Student: The target is a bacterial propanoyl-CoA C-acyltransferase.

Target sequence: MTFQDINDRIATMAAQKGGLGVSFKFAFPEGIIVVKNDGTVTNENEEADCTISATVENFSKVMSGDLNPMMAVMTGKIKISGDMSVAMKLQNLL

Starting minibinder sequence: SNLPSVKELFYLVQDLLDKNPPPFPSPYEAESAFARIFMAFAEAIEEADKAKSKKEKRKIAKKLISILSKIFDKYPPKIPFKSLINN

Predicted complex (target, then binder):
């Protein structure tokens, strides 16, 4: 998957769920994806309640099922900062 | 007190597993152990968010350390887990 593929899938999931009442930042070397409280998405580097950092490769493996998300978090392939409780619940939903 | 918070423990354990992981006997056991560790943190984080005092948060962290210690006794990392939580 490319950065744009990930952005499109995140935007689709955000539109389906509407707003979550919190904001998320997905930070990749290739770019930034911010999902705002109301579910709108921007590629501007804005502050968010929770930041999830990864390479496009590792995040793609999690989305495809090739890398267990709990293993990815616990081994640092996905790094979480900010509101940890929201991040933990979001990961279970994805 | 010098006891790490649940959040501090999460980063310490994540760094431990990234840099000095246990030599797991199989990928299955590694995934099972990581899932158990993750779920222990998820529960502890939820409990800590509901806690009304530093004393309650400290009890939650002690419980989490006990759970993690049992897991790491079975799968000892290359750097001892207890060295990360010295008082």
């Amino acid at each position: 998957m490319t950065f744009q593929d990930i952005n499109d899938r995140i935007a689709t999931m955000a539109a389906q769920k509407g707003g979550l009442g919190v904001s998320f930042k997905f930070a990749f070397p290739e770019g930034i994806i911010v999902v705002k409280n109301d579910g709108t998405v921007t590629n501007e580097n804005e502050e968010a309640d929770c930041t999830i950092s990864a390479t496009v490769e590792n995040f793609s493996k999690v989305m495809s099922g090739d890398l267990n998300p709990m293993m990815a978090v616990m081994t640092g392939k996905i790094k979480i900062s900010g509101d940890m409780s929201v991040a933990m619940k979001l990961q279970n939903l994805l | 007190s010098n006891l790490p918070s649940v959040k501090e423990l999460f980063y310490l354990v994540q760094d431990l597993l990234d840099k000095n992981p246990p030599p797991f006997p199989s990928p299955y056991e590694a995934e099972s152990a990581f899932a158990r560790i993750f779920m222990a943190f998820a529960e502890a984080i939820e409990e800590a968010d509901k806690a009304k005092s530093k004393k309650e948060k400290r009890k939650i962290a002690k419980k989490l350390i006990s759970i993690l210690s049992k897991i790491f006794d079975k799968y000892p990392p290359k750097i001892p887990f207890k060295s990360l939580i010295n008082n």

Tutor: All the structures and outcomes we discuss are model predictions, and none comes from an experiment.

Student: What does the first step, Leu17→Ile in the binder, do?

Tutor: It is computed to be unfavorable against the parent sequence, meaning the best design so far, which changes only when a step improves on it. Leu17, in helix 1, rests on the target's Met74. With isoleucine the binder cannot be placed reliably, so there are no new contacts to explain the loss.

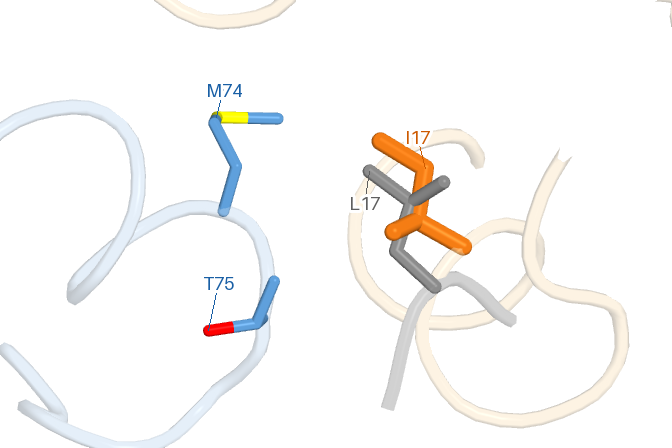
Leu17→Ile beside target Met74 and Thr75, with the old side chain in gray, the new one in orange and target residues in blue. Dashes in these pictures mark polar contacts in a single prediction; the description keeps to bonds found in a majority of the models.

Student: What about Ile37→Val, in helix 2?

Tutor: That is computed to be neutral, so Ile37 stays. Both side chains touch the target's Met74, which suggests that isoleucine's extra carbon adds little here.

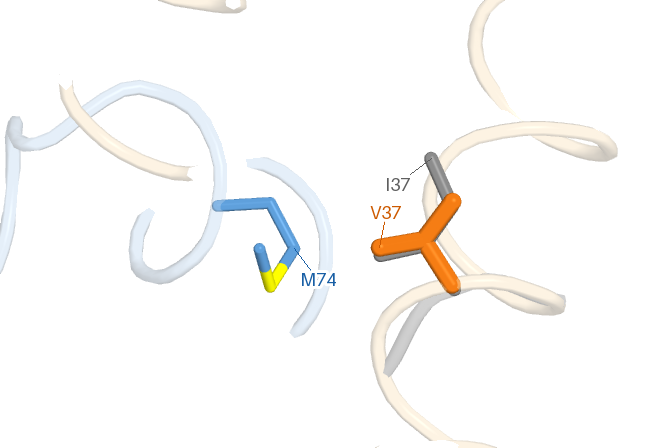
Ile37→Val beside target Met74.

Student: And Asp49→Ser, farther along that helix?

Tutor: The computed result is about even, and the parent sequence stands. Aspartate forms a hydrogen bond with the target's Ser85, while serine makes no lasting contact. The bond seems to be worth little, perhaps because water can satisfy the same groups.

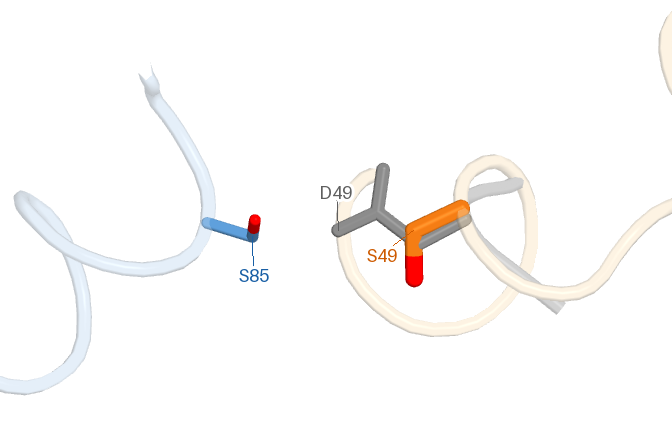
Asp49→Ser near target Ser85.

Student: Suppose Leu17→Ile comes together with Phe38→Tyr.

Tutor: The pair is computed to be unfavorable. From helix 2, Phe38 sits among the target's Met70, Val73, Met74, Met88 and Gln91, but the variant has no dependable placement. A hydroxyl may suit those mostly nonpolar surroundings poorly, though Leu17→Ile is unfavorable alone, so we cannot blame the tyrosine.

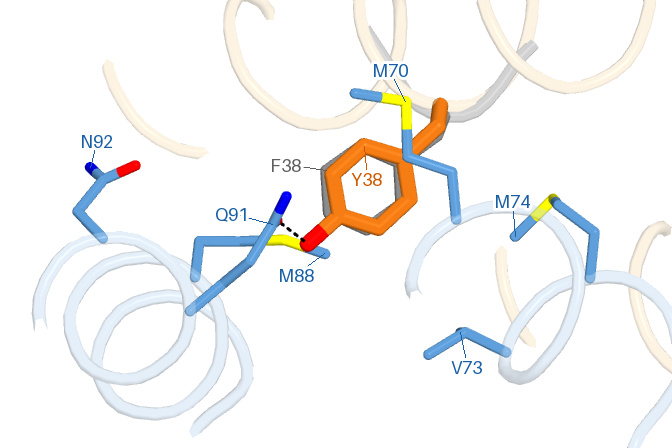
Phe38→Tyr among target Met70, Val73, Met74, Met88, Gln91 and Asn92.

Student: How does Glu31→Leu fare?

Tutor: This replacement is computed to be unfavorable. Glu31, in helix 2, lies against the target's Met71, and with leucine the arrangement of the complex becomes uncertain. Leucine might seem a natural partner for methionine, and the contacts do not explain the result.

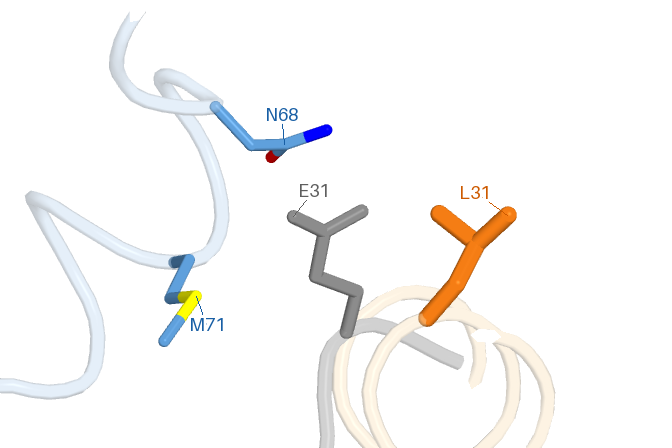
Glu31→Leu laid onto the earlier design's pose, with target Asn68 and Met71.

Student: What happens with Tyr11→Phe, in helix 1?

Tutor: It is computed to be unfavorable. Tyr11 makes a hydrogen bond to the backbone of the target's Ile80. Phenylalanine lacks the hydroxyl, and no clear binding mode emerges. It is tempting to blame the missing bond, but one replacement cannot show that the bond is required.

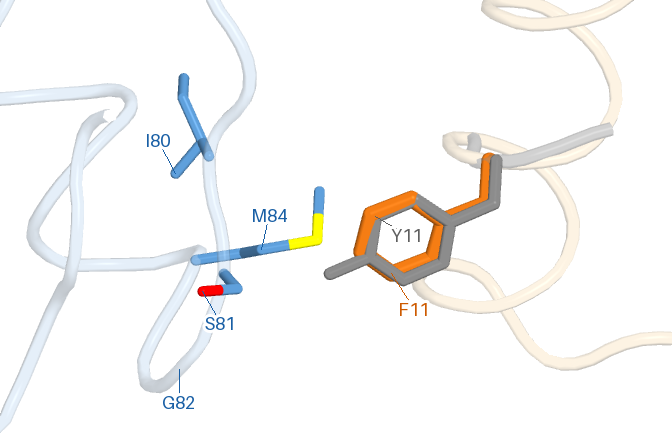
Tyr11→Phe near target Ile80, Ser81, Gly82 and Met84.

Student: And Ile45→Phe, in helix 2?

Tutor: That step is computed to be strongly favorable, and it gives us a new parent sequence. Phenylalanine meets the same target residues as isoleucine: Met84, Ser85 and Met88. The binder's Phe41 and Ala42 now reach Met88 as well. Flexible methionine side chains fit well against aromatic faces, so the larger ring probably fills this patch more snugly.

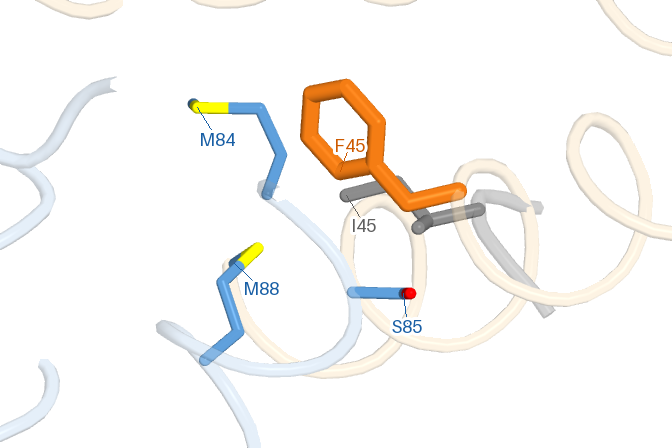
Ile45→Phe against target Met84, Ser85 and Met88.

Student: With Phe45 in place, what does Ile37→Thr do?

Tutor: Its effect is computed to be neutral, so isoleucine remains. Threonine is similarly branched and still touches the target's Met74. The position apparently tolerates a smaller, somewhat polar side chain.

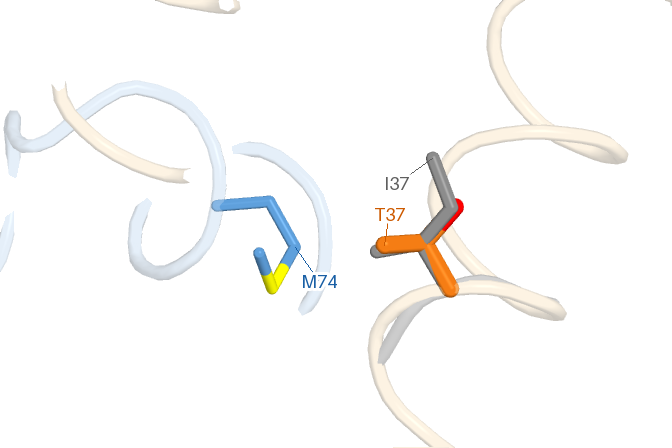
Ile37→Thr beside target Met74.

Student: How about Ala30→Glu, also in helix 2?

Tutor: This one is computed to be favorable and joins the parent sequence. Alanine has no consistent contact with the target, whereas glutamate reaches its Met71. Methionine is uncharged, so the gain plausibly comes from packing by the carbon stem of the longer side chain.

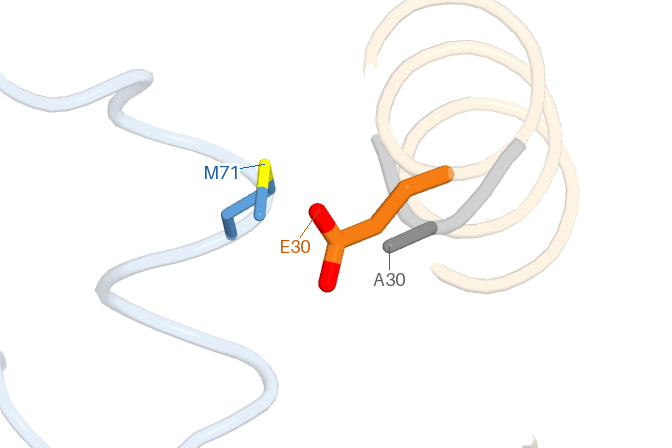
Ala30→Glu near target Met71.

Student: What of Gln14→Ser combined with Phe45→Leu?

Tutor: Together they are computed to be strongly unfavorable. In the parent sequence, Gln14 of helix 1 hydrogen-bonds to the backbone of the target's Val73 and lies against Thr75 and Gly76, while Phe45 covers target Met84, Ser85 and Met88. The variant cannot be positioned with confidence. Serine may be too short for the bond, and leucine lacks the ring, but this step cannot separate their effects.

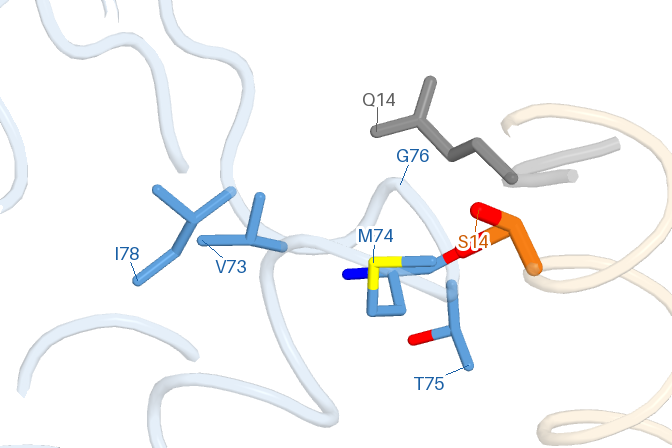
Gln14→Ser with target Val73, Met74, Thr75, Gly76 and Ile78.

Student: And Gln14→Thr on its own?

Tutor: It is computed to be strongly unfavorable. Threonine touches the target's Met74 but loses the bond to Val73 and the packing against Thr75 and Gly76. The likely lesson is that polarity is not enough: glutamine has the length to bring its amide to the target's backbone.

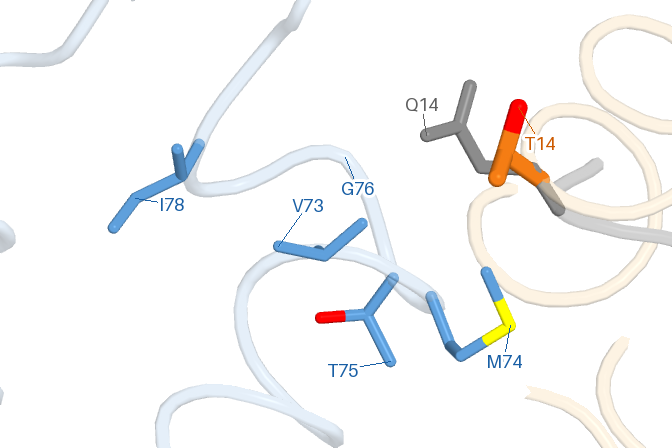
Gln14→Thr with target Val73, Met74, Thr75, Gly76 and Ile78.

Student: What do Asp18→Glu in helix 1 and Phe34→Tyr in helix 2 do together?

Tutor: They are computed to be favorable, and both are carried forward. Asp18 only grazes the target's Thr75, while the longer glutamate settles against it and forms a salt bridge with target Lys79. Tyr34 keeps the ring's contacts with target Met71 and Thr75 but loses Met74. The binder also gains hydrogen bonds to the target's backbone, from Lys7 to Gly82 and from Tyr11 to Ile80, the latter seen earlier in the starting design. The salt bridge is an appealing explanation, but neither replacement is tested alone.

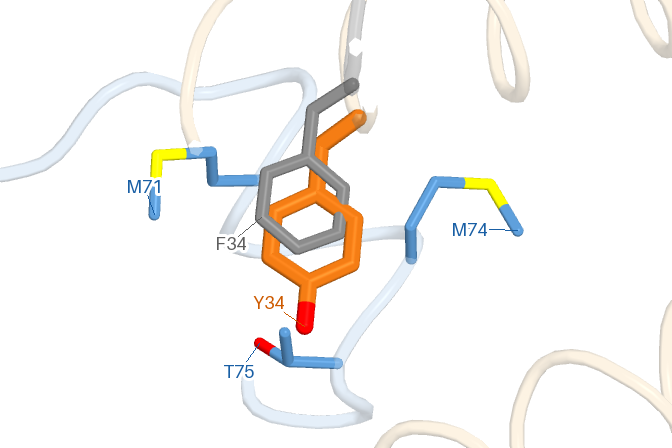
Phe34→Tyr beside target Met71, Met74 and Thr75.

Student: What about Leu17→Gly?

Tutor: That is computed to be neutral, and leucine stays. Glycine only brushes the target's Met74 and Thr75, but the binder's Val13 and Tyr34 now meet Met74, and Glu18 reaches target Gly76. These neighbors may compensate, although that leaves unexplained why isoleucine fares worse in the earlier parent sequence.

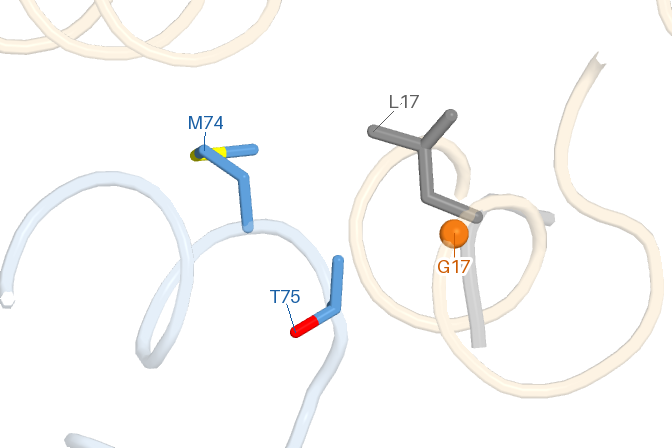
Leu17→Gly beside target Met74 and Thr75.

Student: Suppose Ile37→Glu is paired with Phe45→Ile.

Tutor: The combination is computed to be strongly unfavorable, with no trustworthy arrangement of the complex. It puts a charge beside the target's Met74 and takes the ring away from its Met84 and Met88. Undoing the large gain at position 45 could be enough, so the glutamate's share is unknown.

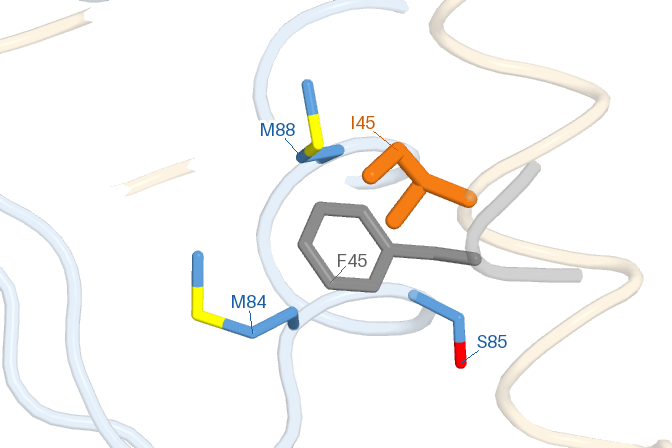
Phe45→Ile laid onto the earlier design's pose, with target Met84, Ser85 and Met88.

Student: And Leu17→Ser with Ile37→Val?

Tutor: This pair is computed to be strongly unfavorable too. Both original side chains touch the target's Met74, and the variant's placement is unresolved. Since Gly17 and Val37 are each tolerated in separate steps, lost bulk at either site is a poor explanation. Serine's polarity or trimming both contacts at once might be responsible.

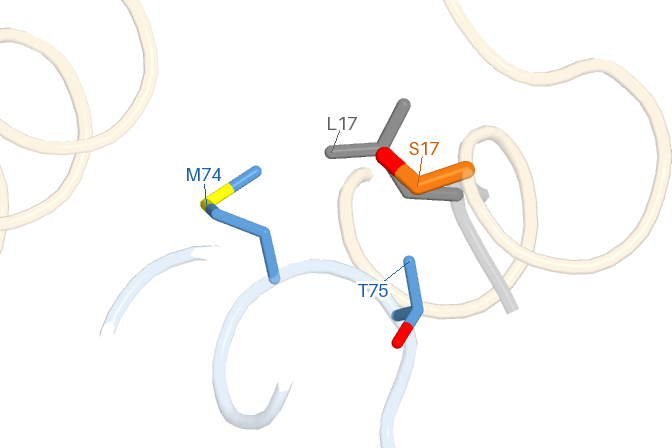
Leu17→Ser beside target Met74 and Thr75.

Student: How does Phe10→Arg, in helix 1, come out?

Tutor: Arginine there is computed to be strongly unfavorable. Phe10 nestles against the target's Val73, Met74 and Met84, and the variant finds no convincing fit. Exchanging a ring for a charged group among nonpolar side chains probably both spoils the packing and strips water from the charge.

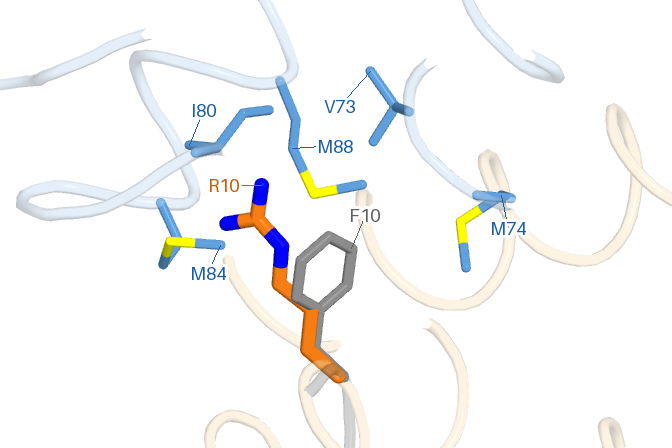
Phe10→Arg laid onto the earlier design's pose, with target Val73, Met74, Ile80, Met84 and Met88.

Student: What does Ala33→Val do?

Tutor: It is computed to make little difference and is not kept. Neither residue at this helix 2 position stays in contact with the target, so the added bulk seems to have nothing to engage.

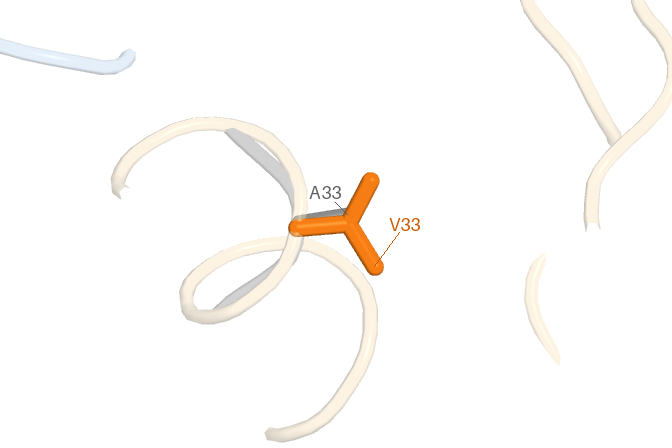
Ala33→Val, with no target residue close enough to be drawn.

Student: And Ala42→Gln, in the same helix?

Tutor: The step is computed to be neutral, so alanine remains. Glutamine keeps the contact with the target's Met88 and adds a hydrogen bond to its backbone. The cost of immobilizing a flexible side chain and shedding its water may cancel that benefit.

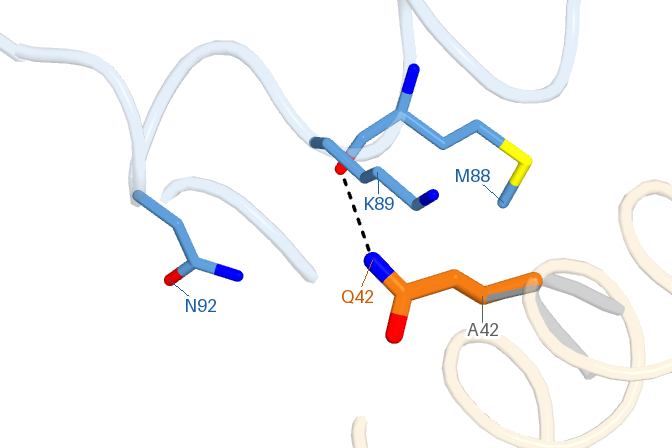
Ala42→Gln near target Met88, Lys89 and Asn92.

Student: What about Tyr11→Asp?

Tutor: It is computed to be neutral, and tyrosine stays. Aspartate makes no persistent target contact, so the bond to the target's Ile80 disappears, as does the one from binder Lys7 to target Gly82. Those bonds therefore seem dispensable in this parent sequence, and a lost bond alone does not account for the earlier phenylalanine result.

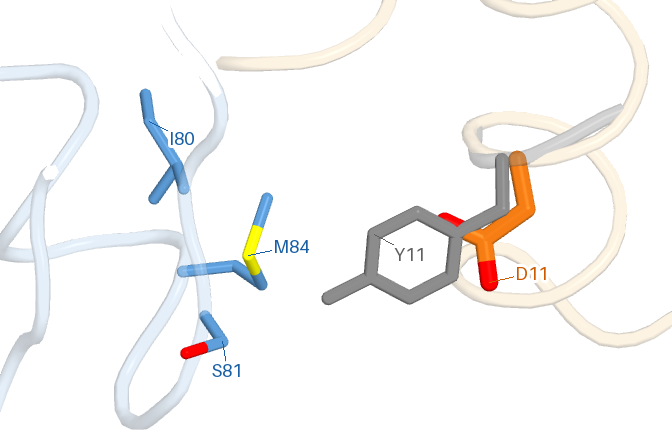
Tyr11→Asp near target Ile80, Ser81 and Met84.

Student: Which design ranks best overall?

Tutor: The one carrying Asp18→Glu, Ala30→Glu, Phe34→Tyr and Ile45→Phe. It is computed to be far more favorable than the start, and its interface is predicted with confidence.

Final sequence: SNLPSVKELFYLVQDLLEKNPPPFPSPYEEESAYARIFMAFAEAFEEADKAKSKKEKRKIAKKLISILSKIFDKYPPKIPFKSLINN

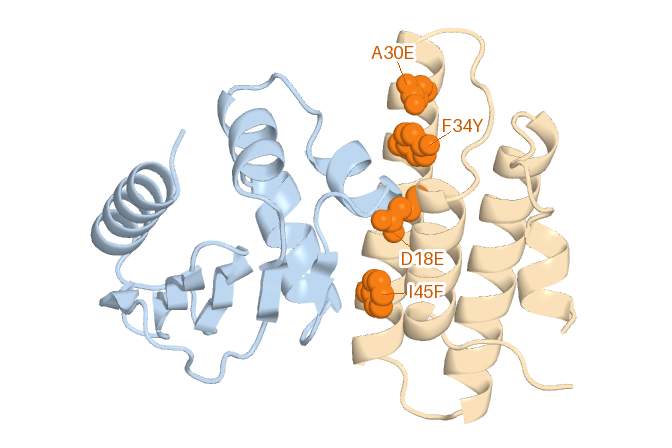
The whole final complex, with the target in pale blue, the binder in pale orange and side chains that differ from the start as orange spheres.

Student: So what does this target want from a binder?

Tutor: The predictions favor aromatic rings over its methionine-rich surface. The clearest case is the binder's Phe45, against target Met84 and Met88, followed by Phe10, against Val73, Met74 and Met84. The binder's Tyr34, Phe38 and Phe41 extend that cover, though their individual worth is not isolated.

Around this core, they favor polar side chains with reach: Gln14 to the target's backbone at Val73 and Ile78, Glu30 and Glu31 along its Met71, and Glu18 toward its Lys79, the last supported only together with Tyr34. Binder positions 33, 37, 42 and 49 accept the single replacements tried without gain, while 11 and 17 respond irregularly, so tyrosine and leucine are the safer choices there.

The predictions argue against arginine at 10, a short side chain at 14, leucine at 31, giving up the ring at 45, and combining serine at 17 with valine at 37.